Mutating a minibinder against a fungal amidohydrolase-related protein

The target was an amidohydrolase-related domain-containing protein from the fungal family Didymellaceae, and the sequence used may represent a single domain of it. Its binding site consisted of an exposed strand and the helices and loops on either side.

Target sequence: MTILRLYLNGVFDQYPQLRLVIARPGTLPSLLPRIDMILDNIPAVDKPQRTFLEVWQHNFYLTTADTLDLSSLRPLLEQIPTDRVLYASLYPLEERGRSLMVALKESEFLTDEEWDNLAWKNAEQLFKLKMPETGPYNVNMRTRAEPGQHAVIV

Starting binder, a 63-residue minibinder: SDDGLYLKVIFIDENGKPIANPIFYLYIPLEPESEEEEERQFQELLRLIKEAYEEYQKLLANQ

Folding the sequences together gives this model.
């Protein structure tokens, strides 16, 4: 798994300013206990100085683009700080994404501030500087899905 | 699904604010066609992260 390989390679120790936004986390949040089990089987000398949990909580942002219901969203929100979660929807599923956010608000699982952070404030803070997305590093690897099909933004 | 992982790479300054460049967007298949292909894709990812870091340092020098 690529995320685990990046961690074990010491990338987050080497580049502490690095932040990864995972646009479609999929089932990754449900795999975190399994990642912990794999890491427990690795000798401490072969692991980075920072723990995976520390890196997960500080160097990662996740979007809700692949989260289609509240039962999937709640485990995500329990495992990562809400200031690291970004609302996103996949075209053409924008209405389902909006309905999910309404259901989340009605469930009162989050405070009003936490809900605002997830809905828009986290993304506004992270992307305020209007960074160009067409730099020299634009799409160097083969992809199956175009970003435009998934990227109603954050 | 089995499409893969979509990553956006960002670097932030000492105050937690993003530097506008570089950002790049990567797709990483969950099930590569071979172990050799998986290794090649991972080394390319490391190279791209390093290049992004070098651009980030240039932007800091211009701050």
């Amino acid at each position: 798994m690529t995320i685990l390989r990046l961690y074990l390679n010491g990338v987050f120790d080497q580049y502490p300013q690095l932040r990864l936004v995972i646009a479609r986390p999929g089932t990754l949040p449900s795999l975190l206990p399994r990642i912990d089990m794999i890491l427990d089987n690795i000798p401490a000398v072969d692991k980075p100085q920072r723990t995976f949990l520390e890196v997960w909580q500080h160097n990662f942002y996740l979007t809700t683009a692949d989260t289609l219901d509240l039962s999937s969203l709640r485990p995500l929100l329990e495992q990562i700080p809400t200031d690291r979660v970004l609302y996103a929807s996949l075209y053409p599923l924008e209405e389902r994404g909006r309905s999910l956010m309404v259901a989340l608000k009605e469930s009162e699982f989050l405070t009003d501030e936490e809900w605002d952070n997830l809905a828009w404030k986290n993304a506004e803070q992270l992307f305020k500087l209007k960074m160009p997305e067409t730099g020299p590093y634009n799409v160097n690897m083969r992809t199956r899905a175009e970003p435009g099909q998934h990227a109603v933004i954050v | 699904s089995d499409d893969g992982l979509y990553l956006k790479v960002i670097f932030i300054d000492e105050n937690g604010k993003p530097i506008a460049n570089p950002i790049f967007y990567l797709y990483i298949p969950l099930e590569p066609e071979s172990e050799e292909e998986e290794e090649r894709q991972f080394q390319e990812l490391l190279r791209l992260i390093k290049e992004a870091y070098e651009e980030y340092q240039k932007l800091l020098a211009n701050q």

All structures and binding effects described here were inferred by computation, and none was observed in an experiment.

In the starting model, the binder's first strand paired with the target's strand through backbone hydrogen bonds, while the binder's helix lay against target residues including R5, L6, N9 and Y15. A script chose the mutations, and each design was made from the running best and compared with it.

The first design carried I10→Q, which lowered predicted affinity relative to the starting binder. In the binder's first strand, I10 had made a backbone hydrogen bond to target R19 and rested against target L126 and F127. Glutamine kept the bond but lost the nonpolar contacts, and the binder shifted, pulling its V9 away from target L20 while its helix gained some packing. A polar amide probably suited this hydrophobic patch poorly.

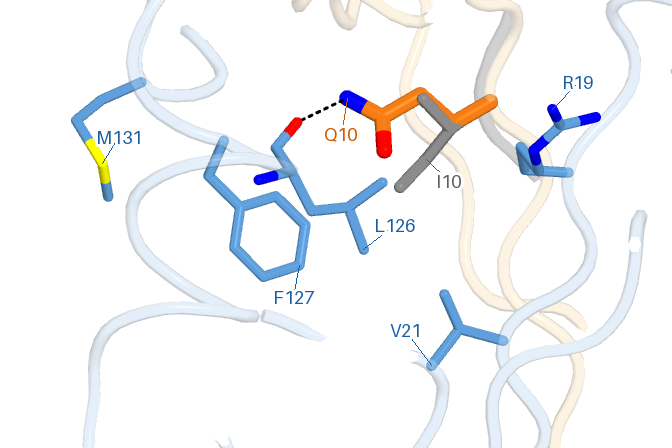
Binder I10→Q near target R19, V21, L126 and F127, with the old side chain in gray, the new one in orange and target residues in blue. The close-ups each come from a single predicted structure, whose polar contacts are dashed; the text goes by what most predictions agree on, which may be fewer bonds.

The next design combined Y6→D, P18→V and Q41→E, and was predicted to be a worse binder. Binder Y6 had paired with the backbone of target A23 and lain against R24, loop residue P18 had touched target L126, and helix residue Q41 had no stable contact. The mutant could not be placed reliably on the target, and no single mutation could be blamed.

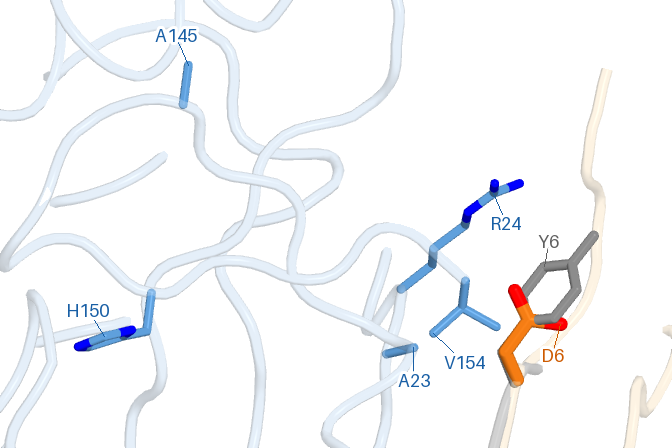
Binder Y6→D with target A23, R24 and H150.

Placed in the running best, F24→L seemed unfavorable to modelled binding. The binder's loop phenylalanine had leaned on target Y137, whereas leucine found no lasting partner. The binder moved, and its I28 left target T2. The smaller side chain may have been a poor substitute for a ring against the tyrosine.

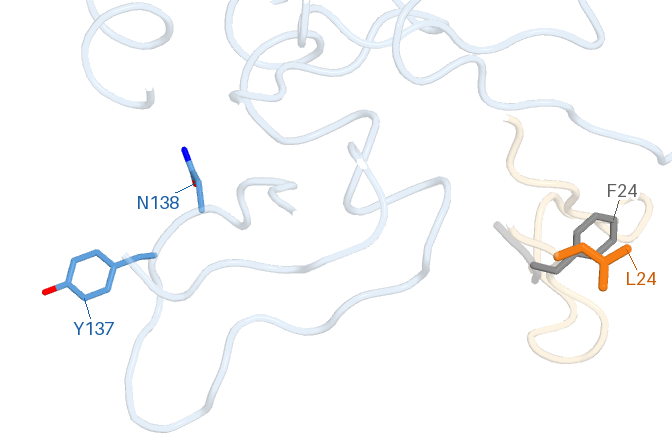
Binder F24→L beside target Y137 and N138.

Together, Y25→R, F42→W and L45→V were unfavorable for predicted binding. Binder loop residue Y25 had only grazed target A23 and Y137. In the binder's helix, F42 had fitted against target R5, L6 and N9, and L45 against L6. Enlarging one of these neighbors and shrinking the other could have spoiled that fit, but the complex was too uncertain to show this or to exclude the new arginine as the cause.

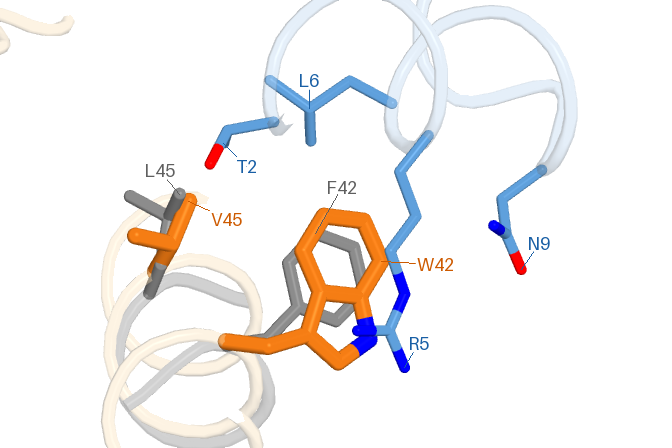
Binder F42→W and L45→V facing target T2, R5, L6 and N9.

The combination of Y6→M, L7→Y and E51→K was expected to weaken binding greatly. Binder Y6 and L7 had lain along the paired strands, against target R24 and I22 respectively, while helix residue E51 had no regular partner. A bulky tyrosine might have crowded the strand pairing, although no dependable model emerged and the three effects could not be separated.

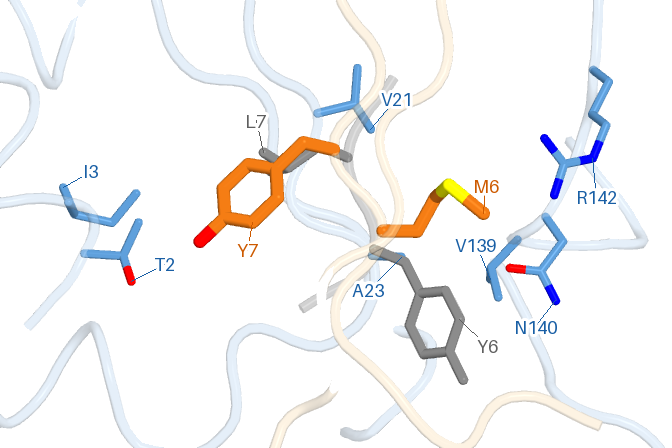
Binder Y6→M and L7→Y near target T2, I3, V21 and A23.

With the starting binder still the baseline, L48→R lowered predicted affinity. This leucine in the binder's helix had only brushed target M141, yet the arginine variant had no well-defined placement. So light a contact explained little; the charge may have disturbed the binder's own packing.

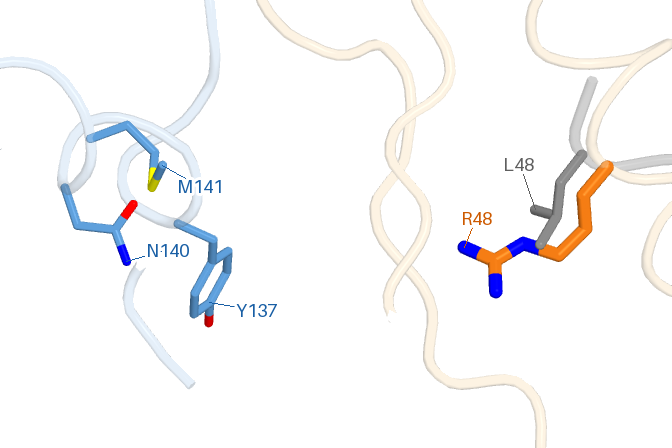
Binder L48→R near target Y137, N140 and M141.

The design with I12→V was predicted to be a better binder. Just beyond the binder's first strand, I12 had made a backbone hydrogen bond to target Q17 and lain against R19. Valine kept both interactions and also settled against Q17. Being branched like isoleucine but one carbon smaller, it perhaps fitted the end of the pairing more closely. This design became the running best.

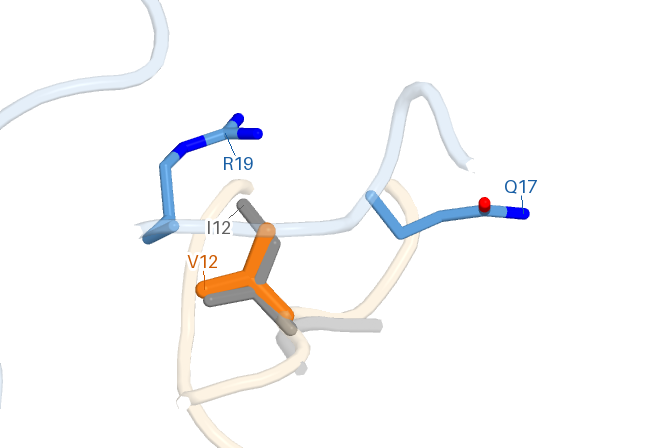
Binder I12→V with target Q17 and R19.

On its own in the new running best, Y6→D appeared inconsequential for predicted binding. Aspartate preserved the backbone bond to target A23 and replaced the ring's packing on R24 with a salt bridge. The binder shifted and its Y25 lost contact with target Y137, so gains and losses may have balanced. The mutation was not kept.

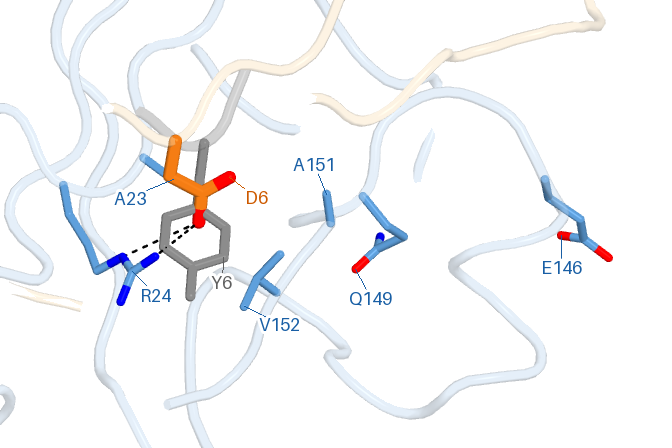
Binder Y6→D with target A23, R24 and E146.

Q41→E alone was strongly unfavorable for computed binding. Neither side chain at this position in the binder's helix touched the target consistently. Elsewhere, binder L5 parted from target I3 and binder Y25 from target Y137, but the contacts did not reveal why the added charge cost so much. The result made Q41→E a suspect in the earlier triple mutant that contained it.

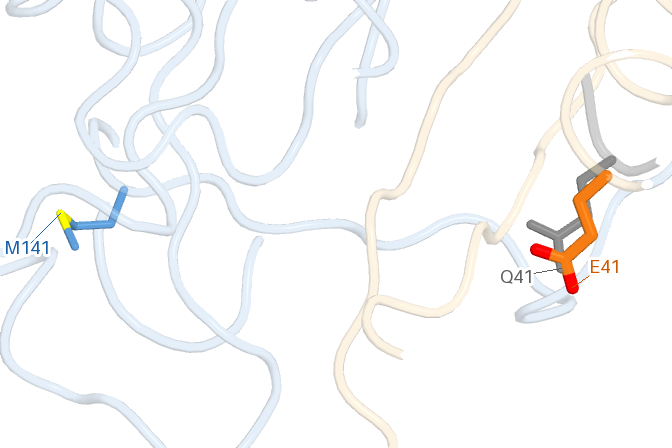
Binder Q41→E near target M141.

Introducing S1→D, N21→K and E44→I was expected to weaken binding severely. Binder S1, at the chain's start, and E44, in the helix, had no persistent target contacts, and loop residue N21 had only skimmed target P132. The mutant's position on the target was unresolved, leaving the loss unexplained.

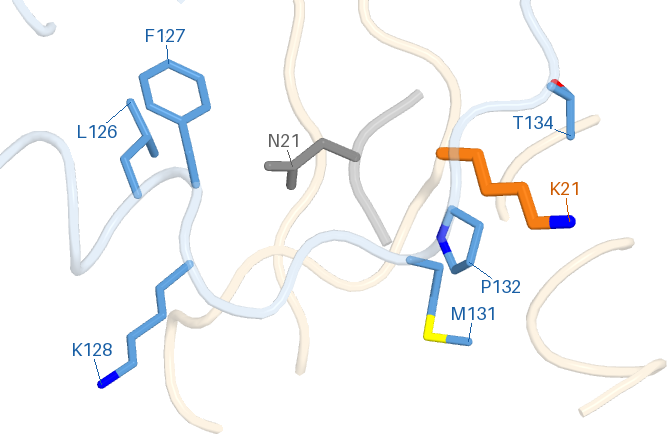
Binder N21→K near target K128, M131 and P132.

Against the running best, E38→Q lowered predicted affinity. Both side chains, projecting from the binder's helix, made only slight contact with target R5. The binder shifted, and its Y25 came away from target Y137. Since opposite charges attract even without close contact, removing an acid near the arginine plausibly contributed.

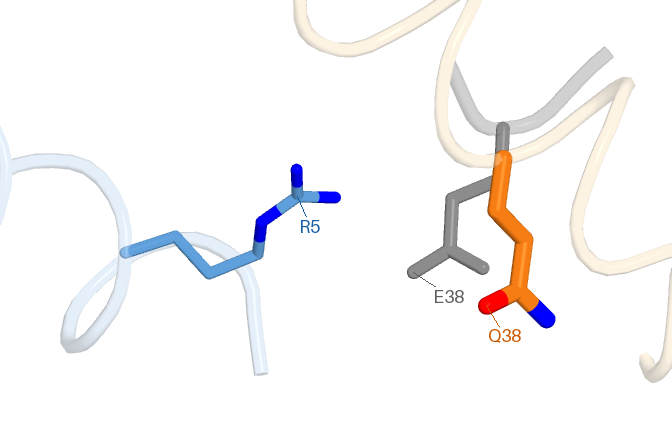
Binder E38→Q beside target R5.

The I49→Y design was predicted to be a much worse binder. From the binder's helix, I49 had nestled among target V11, Y15 and L18. With tyrosine there, no trustworthy arrangement of the complex was found. The larger ring and its hydroxyl probably could not be accommodated in this hydrophobic cluster.

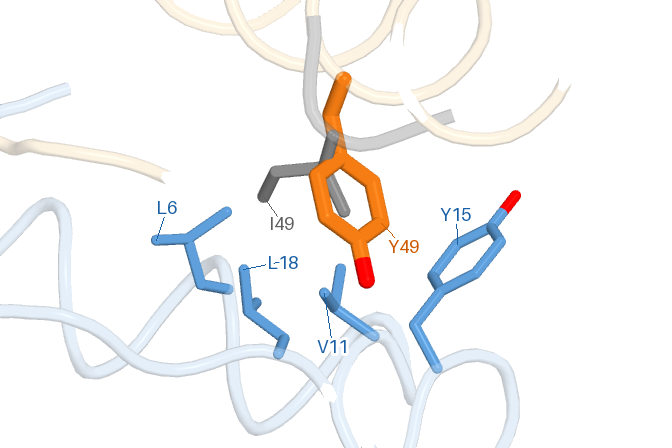
Binder I49→Y among target L6, V11, Y15 and L18.

In the running best, K8→M seemed favorable to modelled binding. Like lysine, methionine in this strand position formed a backbone hydrogen bond with target V21 and lay against V21 and F127. The binder shifted, giving up contacts from its Y25 to target Y137 and its I49 to target V11. The gain therefore probably came from putting an uncharged chain on a nonpolar surface. The running best now carried V12 and M8.

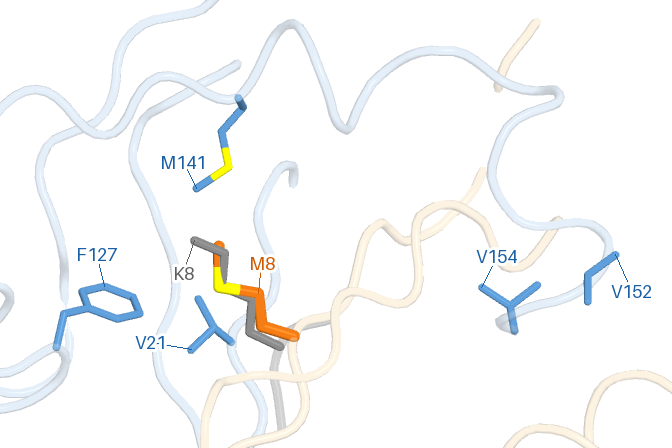
Binder K8→M with target V21, F127 and M141.

The set I10→K, Y27→F and R47→V was highly unfavorable for predicted binding. Lysine, like glutamine before it, kept the backbone bond to target R19 but lost the contacts with L126 and F127. In the binder's second strand, F27 faintly touched target R144 and E146, while helix position 47 still had no firm partner. The binder moved, bringing its M8 onto target I153 and its I49 back to target V11. The earlier glutamine result pointed to position 10, although the other mutations may have contributed.

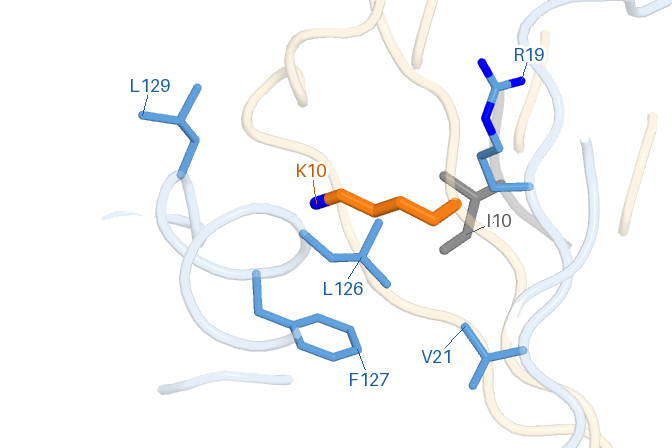
Binder I10→K near target R19, V21, L126 and F127.

G4→L was expected to leave binding about as it was. Glycine at the start of the binder's first strand had made glancing contact with target R24, and leucine found no stable partner. The binder shifted, with its L5 leaving target I3 and its I28 leaving target T2. The added bulk brought no evident benefit and was not retained.

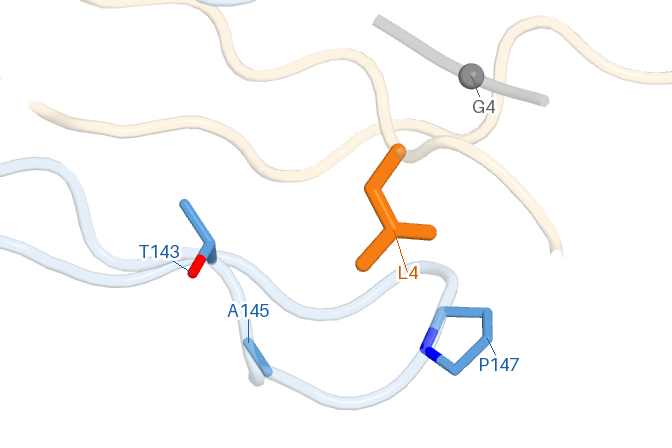
Binder G4→L near target T143, A145 and P147.

Relative to the running best, I19→Y lowered predicted affinity. Neither residue in this binder loop engaged the target steadily, and binder Y25 even gained a contact with target A145. The interface contacts did not account for the decline.

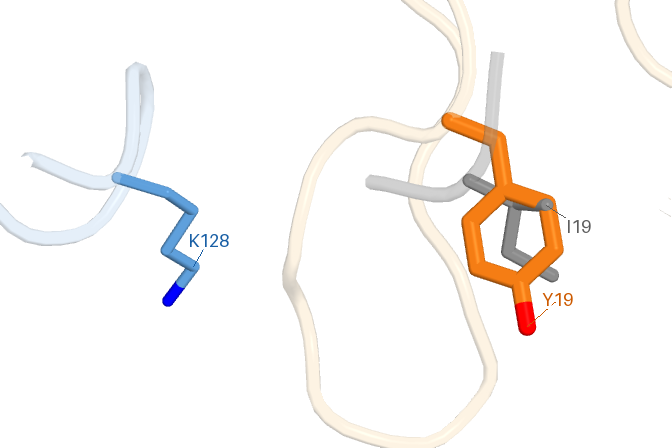
Binder I19→Y near target K128.

The design combining L5→I, P18→V and E39→D was predicted to be a better binder. In the binder's strand, L5 had rested on target I3, whereas isoleucine also reached I22, P25 and L28. In the loop, P18 had touched target L126, F127 and K128, with a hydrogen bond to K128. Valine kept the F127 contact and instead bonded to the backbone of L126, consistent with its having the amide hydrogen that proline lacks. In the helix, D39 preserved the salt bridge to target R5. Binder D3 and K17 also gained hydrogen bonds to the backbones of target T27 and Q125, respectively, and binder L30 met target L28. All three mutations were carried forward, though none could be credited individually.

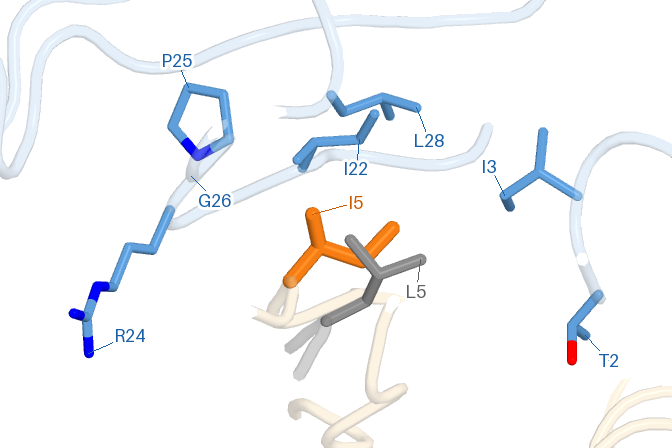
Binder L5→I among target I3, I22, P25 and L28.

This design was the best overall, carrying L5→I, K8→M, I12→V, P18→V and E39→D. It had a confidently modelled interface and was predicted to bind far better than the starting binder.

Final binder: SDDGIYLMVIFVDENGKVIANPIFYLYIPLEPESEEEEDRQFQELLRLIKEAYEEYQKLLANQ

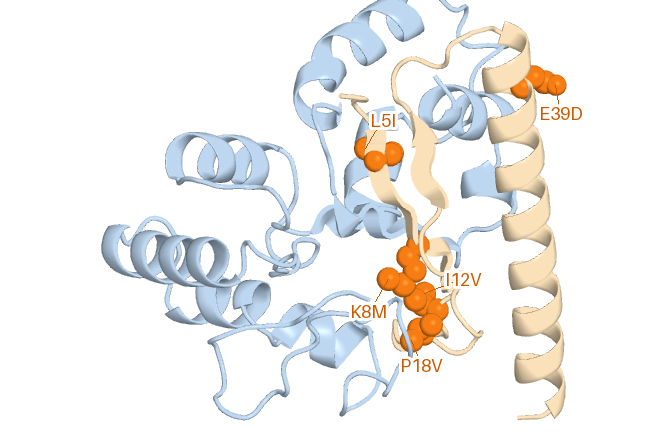
The whole final complex, with the target in pale blue, the binder in pale orange and the side chains that differ from the start as orange spheres.

For this target, the predictions favored a binder strand paired through positions 6, 8, 10 and 12 with target A23, V21, R19 and Q17. They favored methionine over lysine at 8 and isoleucine at 10, facing the nonpolar surface of target V21, L126 and F127, and a compact valine at 12. Position 6 accepted either tyrosine or aspartate beside target R24. Isoleucine at 5 and valine at 18 were favored as part of a combination.

On the binder's helix, the best models kept hydrophobic F42, L45 and I49 against the surface around target L6, Y15 and L18, and acids at 38 and 39 near target R5. The predictions argued against polar or charged side chains at 10, tyrosine at 49 or 19, leucine at 24, glutamine at 38, glutamate at 41 and arginine at 48. Several of these positions had little or no contact with the target, so lying outside the interface did not make a residue safe to change.